# Fitting a minibinder to the helices of FlgN

The surface this binder covers is a helical face of the flagellar biosynthesis protein FlgN from Nocardioides, where leucines and alanines lie among charged side chains. The binder has 91 residues and four helices.

Target sequence: MEKLSLILWRERELLETLHYRLEVEQLVMAHGQTRWLAAAARDVETVLDQVRDVELMRAIAADEAAAVLGLAPNPSLSGLIAAVDEPWSSILADHRDAFAATSEAITRVAEANRGLISAGLRAAHETLLGLSGSAQTYTPSGTTVGESARSVQLDRSL

Starting binder: GKSDKEIAEELFELAKKVAKGEMSPEEFAEEVKKAGSKEVGIKLLKLIIKELKKKLDDDDDDDDDDDNLRLNPVMARLLAAAFGVIAALAQ

Co-folded model of the target and the binder:
Amino acid sequence: MEKLSLILWRERELLETLHYRLEVEQLVMAHGQTRWLAAAARDVETVLDQVRDVELMRAIAADEAAAVLGLAPNPSLSGLIAAVDEPWSSILADHRDAFAATSEAITRVAEANRGLISAGLRAAHETLLGLSGSAQTYTPSGTTVGESARSVQLDRSL
Amino acid sequence: GKSDKEIAEELFELAKKVAKGEMSPEEFAEEVKKAGSKEVGIKLLKLIIKELKKKLDDDDDDDDDDDNLRLNPVMARLLAAAFGVIAALAQ
Repeated sequence: MEKLSLILWRERELLETLHYRLEVEQLVMAHGQTRWLAAAARDVETVLDQVRDVELMRAIAADEAAAVLGLAPNPSLSGLIAAVDEPWSSILADHRDAFAATSEAITRVAEANRGLISAGLRAAHETLLGLSGSAQTYTPSGTTVGESARSVQLDRSL
Repeated sequence: GKSDKEIAEELFELAKKVAKGEMSPEEFAEEVKKAGSKEVGIKLLKLIIKELKKKLDDDDDDDDDDDNLRLNPVMARLLAAAFGVIAALAQ
């Protein structure tokens, strides 16, 4: 049980870091800090890789604990909680509750960030239409005719 | 030389590398500046926007997968590339 609990503590740390880095990405997008967006995205990916690694370690440790307890492989955390005595029942329950709370926060921010990406796409698309089809009177030096960017390009592609 | 379309398609392959984290946005911006053409920039921006729209449409079958979490950083880097092209066009 000590091995599993140490792995669960490490996973909790990584999920809190993931939540924080998703919040940073959200702020970067919400404030138009496009120069920092790639760095924020890389930071999220780095912690996602670490979470994936620790989830594998947890799966192995959980199977080992299930074998000792006479449970089937791939136990749920709730299944382990029901099968162990104190203090481990309370320790694992604290881990479960923390995972549930942090997972909910991560899902909320990830959905918000997807919405910000969609809004950014719409803004980029509006800019493209302005560059392509604006009836602007401004031209490069020496040209006074309103420039039409109407083209034969595939317009449905956007 | 190459046509504006061919140049834009080559730069779009670099934008895909940016999305995957295989190329920095700064390196990409330098390649876009070397093209030096407003028409190449507009064509490139269309390609990036289309790809980003496709990724947003393709990943909505549930939302609780780790793949969705990994797709957001890819889409964010594509968006950064799109705004990098916009900035280059504005000079």

Every structure and binding verdict here comes from computation, not experiment. Each variant is built on, and compared with, the best design so far, called the incumbent. All changes are to the binder.

## 1. R77V

What happens when valine replaces this arginine in helix 4?

Prediction: The change destabilizes the complex. R77 lies against target A38 and forms a salt bridge with target E45, whereas the short, neutral valine only grazes target A41. The binder also repositions, so the lost charge pair is a plausible cause but perhaps not the only one.

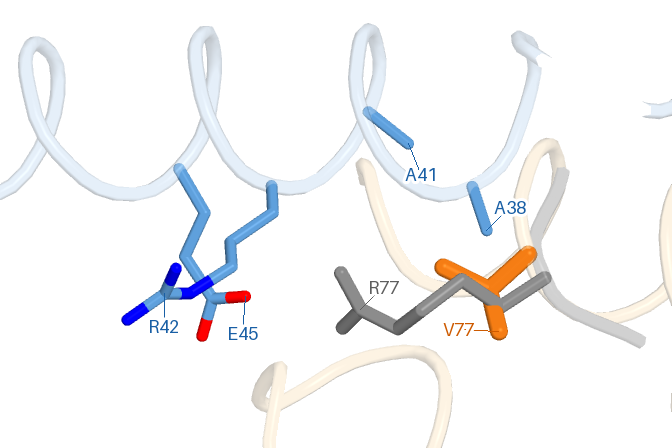
R77V near target A38, A41, R42 and E45, with the old side chain gray, the new one orange and target residues blue. Each close-up shows one of several predicted models, with close polar atoms joined by dashes; only those that persist from model to model count as bonds in the text.

## 2. D66E and R70Y

How does helix 4 fare with a longer acid and an aromatic ring?

Prediction: This variant is superior by the score and becomes the incumbent. Y70 keeps the arginine's contact and backbone hydrogen bond with target L48. It trades a salt bridge to target D49 for a bond to that residue's backbone, and rests against target R52, where arginine brought a like charge. Relieving that repulsion may help, although E66 now approaches the like-charged target E55, and the two changes share the result.

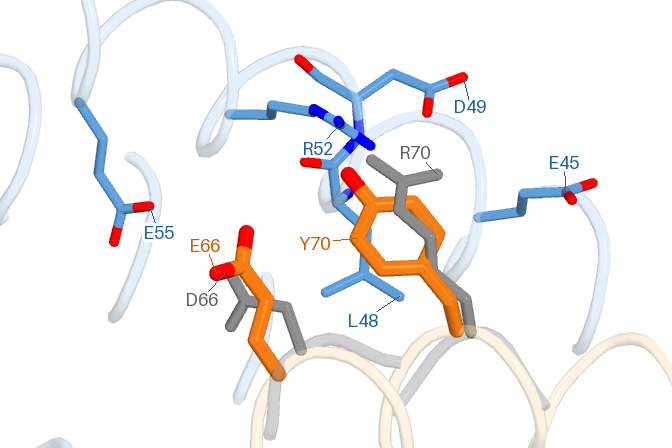
R70Y and D66E beside target L48, D49, R52 and E55.

## 3. D60E and A80Q

What follows from lengthening one side chain in a loop and another in helix 4?

Prediction: The score is about level, so the incumbent stays. Q80 retains alanine's contact with target L37 and adds hydrogen bonds to the target backbone at T34, R35 and A38. E60 loses the salt bridge to target R114. Gain and loss may cancel, or neither may matter much.

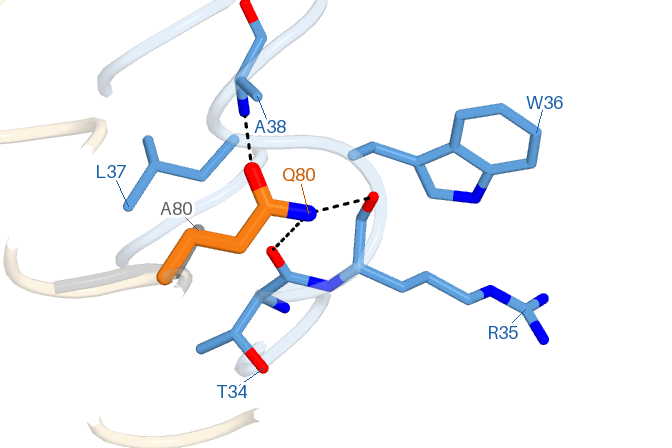
A80Q beside target T34, R35, L37 and A38.

## 4. L56N and D59P

What about asparagine in helix 3 and proline in the loop after it?

Prediction: Binding is far less likely, by the model. L56 touches target R114, S118 and L121 and makes a backbone hydrogen bond with R114; N56 keeps only the L121 contact. P59 drops the aspartate's salt bridge to R114, and the binder moves. A smaller, polar side chain and a constrained loop could each contribute.

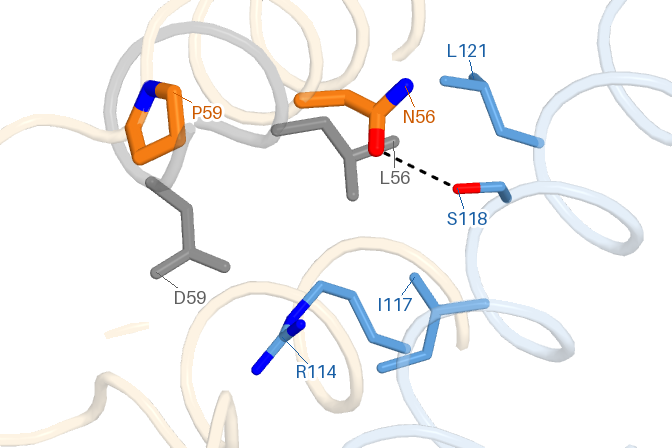
L56N and D59P with target R114, I117, S118 and L121.

## 5. L56H and A76K

How do histidine in helix 3 and lysine in helix 4 compare with the incumbent?

Prediction: Together they strongly destabilize the complex. H56 exchanges leucine's contacts for a hydrogen bond to target S118. K76 leaves the alanine's partner, target L37, to reach target A41 and I117 and form a salt bridge with target E25. The binder settles differently, losing its salt bridges to target R114. The new polar bonds apparently cannot replace the original fit.

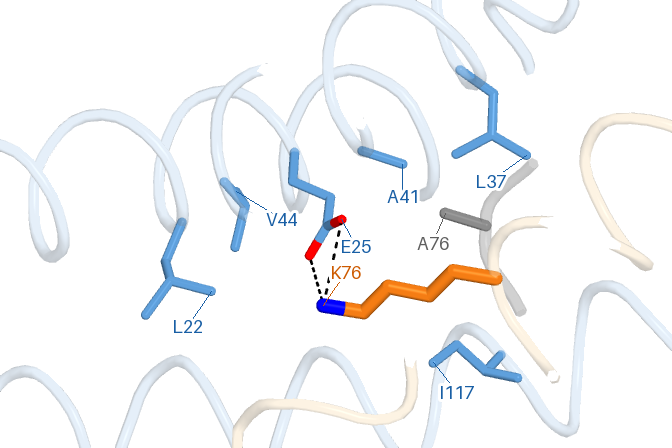
A76K among target L22, E25, L37, A41 and I117.

## 6. I49L, L56Y and D59Y

What do a leucine and two tyrosines do in helix 3 and its loop?

Prediction: The variant roughly ties, and is not kept. Binder L49 meets the same target residues as isoleucine: L121, A124, H125 and L128. Y56 still covers target R114 and S118, and Y59 leans on R114. The backbone hydrogen bond from 56 and the salt bridge from 59 both vanish, suggesting that neither is essential while bulky side chains cover this patch.

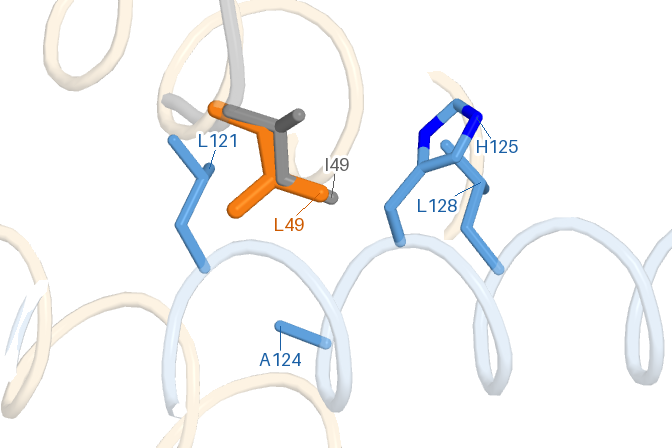
I49L against target L121, A124, H125 and L128.

## 7. L79F

What is the effect of phenylalanine in place of this helix 4 leucine?

Prediction: It is far inferior by the score. L79 sits against target L37 and G120, while F79 contacts target I117, G120 and L121. The binder is displaced, with its I49 losing target L121 and its L56 losing target R114. Glycine lets a neighboring helix come close, and the ring is probably too bulky for that spacing.

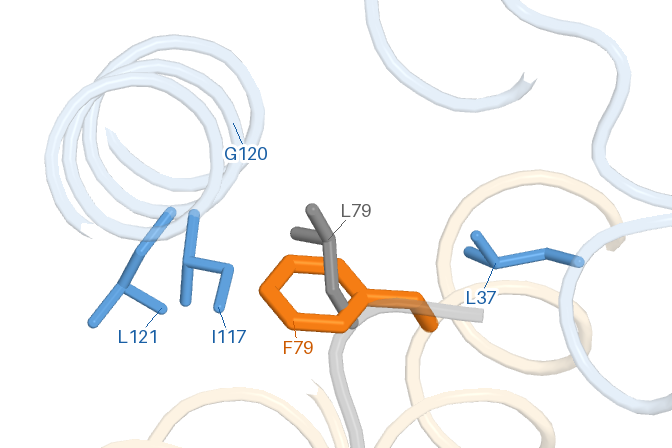
L79F near target L37, I117, G120 and L121.

## 8. Y70K

How does lysine compare with tyrosine at position 70?

Prediction: The lysine variant is less likely to bind, by the model. It gives up tyrosine's contact with target L48 and the hydrogen bonds to the target backbone at L48 and D49. It still touches target R52, but now with a like charge. This single change supports a neutral aromatic over a cation here.

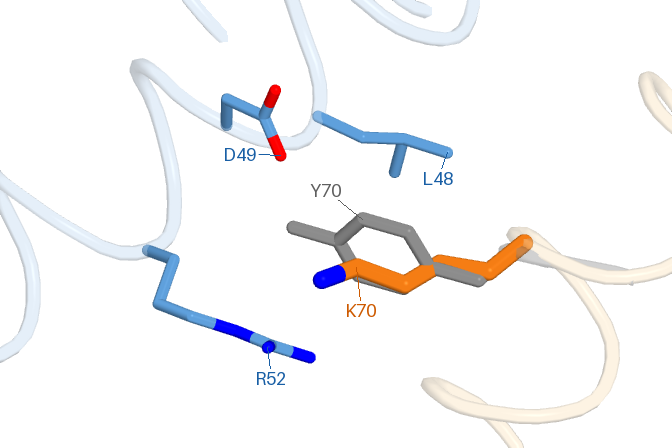
Y70K beside target L48, D49 and R52.

## 9. N72Q

What does one more methylene do to this amide in helix 4?

Prediction: It stabilizes the complex, and Q72 is carried forward. In the incumbent, N72 merely brushes target E25, A110, N113, R114 and I117. Glutamine lies against A110 and hydrogen-bonds to its backbone. The extra reach probably secures a bond that asparagine makes in the starting design but does not hold reliably.

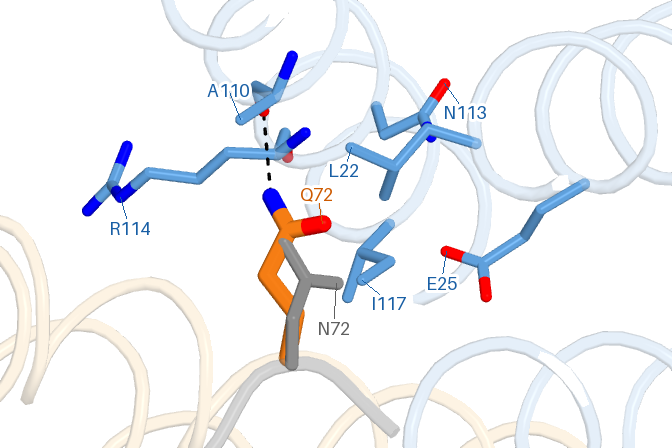
N72Q near target E25, A110, N113, R114 and I117.

## 10. L52V, K53G and R77L

What comes of shortening three side chains across helices 3 and 4?

Prediction: The result is inferior by the score. Binder V52 keeps target L121 but loses target I117, and G53 hardly reaches L121, which lysine touched. L77 meets target A38 and A41 but cannot pair with target E45. Thinner packing, the missing salt bridge and glycine's tendency to weaken helices are all possible causes.

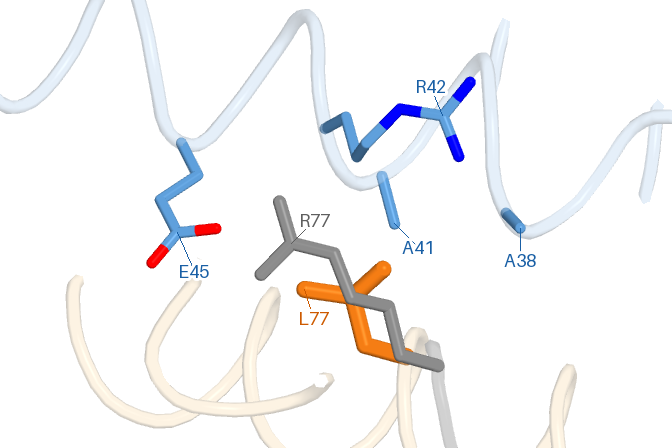
R77L with target A38, A41, R42 and E45.

## 11. P73V and R77Q

How does helix 4 respond to valine and glutamine one turn apart?

Prediction: Binding is about equally likely, and the incumbent remains. V73 adds target V44 to proline's contacts with target A41 and E45. Q77 exchanges the E45 salt bridge for contact with target A38 and A41 and a hydrogen bond to the A38 backbone. Fuller packing at 73 may offset a cost at 77.

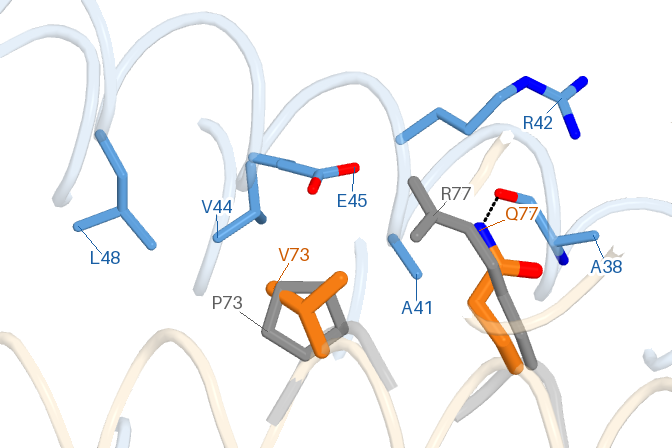
P73V and R77Q near target A38, A41, V44 and E45.

## 12. V74N and R77Q

And if the same glutamine is paired with asparagine at 74?

Prediction: This pairing destabilizes the complex. V74 has no lasting target contact, and N74 only skims target E45. Q77 touches target A41 and hydrogen-bonds to E45, which may be a poor substitute for a salt bridge. Asparagine also favors helices only weakly, so either change could be responsible.

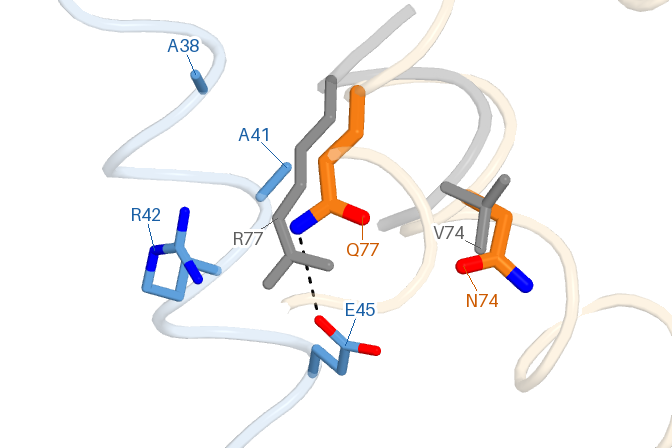
R77Q and V74N near target A38, A41, R42 and E45.

## 13. E26K, D57H and F83I

What results from one change each in helices 2, 3 and 4?

Prediction: The score hardly moves, and the changes are dropped. E26 only grazes target R35, and K26, D57 and H57 make no consistent target contact. I83 holds target T34 but loses phenylalanine's contact with target G120. In this combination, a smaller hydrophobic side chain seems adequate.

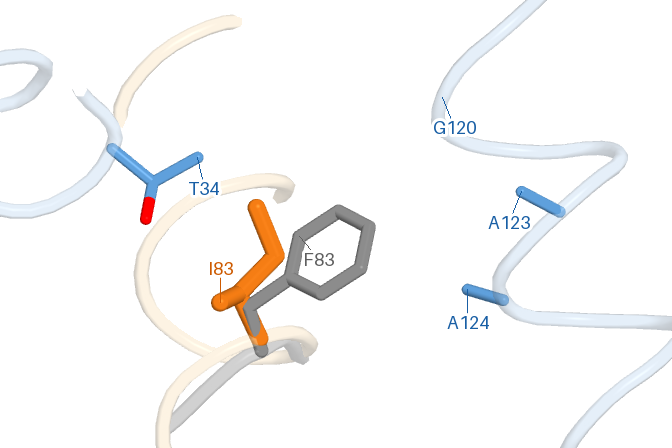
F83I beside target T34, G120, A123 and A124.

## 14. D67I

What if this helix 4 aspartate becomes hydrophobic?

Prediction: Stability is essentially unchanged, so D67 stays. Neither side chain engages the target persistently, which probably leaves isoleucine with no target surface to bury.

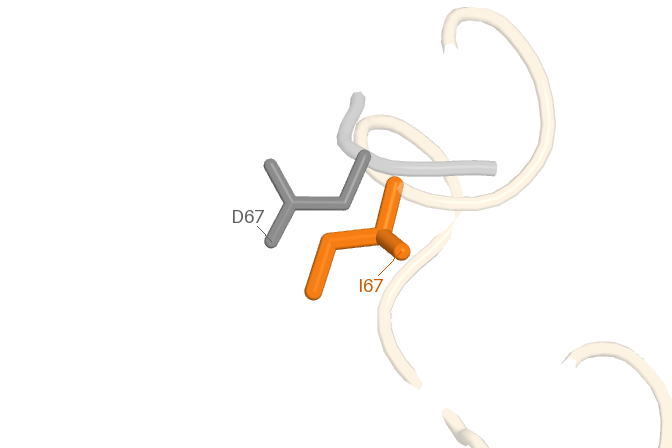
D67I, with no target residue close enough to be drawn.

## 15. K5E, F28L and P73V

How does valine at 73 fare alongside changes in helices 1 and 2?

Prediction: This variant is more likely to bind, by the model, and all three changes are kept. Positions 5 and 28 stay clear of the target before and after. V73 again adds target V44 to A41 and E45, this time with binder R77 in place. That nonpolar contact is the most direct explanation, though the other two changes could act through the binder's fold.

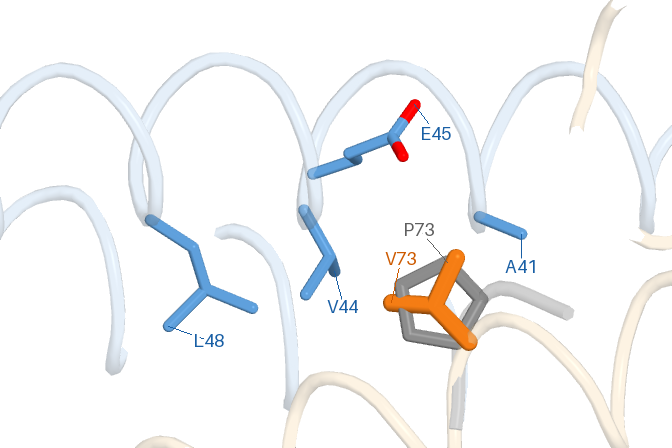
P73V against target A41, V44, E45 and L48.

## What this target wants from a binder

Variant 15 is the best design overall, carrying K5E, F28L, D66E, R70Y, N72Q and P73V. It is far superior to the start by the score, and its interface is predicted with confidence.

Final binder: GKSDEEIAEELFELAKKVAKGEMSPEELAEEVKKAGSKEVGIKLLKLIIKELKKKLDDDDDDDDDEDNLYLQVVMARLLAAAFGVIAALAQ

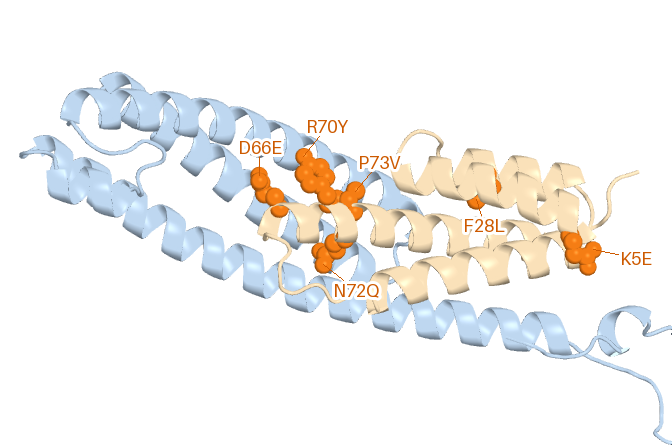
The final complex, with the target pale blue, the binder pale orange and side chains that differ from the start as orange spheres.

The predictions favor a largely nonpolar interface carried by binder helices 3 and 4. In helix 3, I42, L45, I49, L52 and L56 cover the target from L131 back to R114. Leucine at 49 and tyrosine at 56 appear tolerable in combination with Y59.

In helix 4, the predictions favor tyrosine at 70 beside target L48, D49 and R52, glutamine at 72 reaching the target A110 backbone, and arginine at 77 opposite target E45. They also favor modest nonpolar side chains against target L37 to V44: alanine at 76, leucine at 79 and, less certainly, valine at 73.

They argue against lysine at 70, valine at 77 and phenylalanine at 79. Asparagine or histidine at 56, lysine at 76 and shorter side chains at 52 and 53 are also suspect, though each was tried only alongside other changes.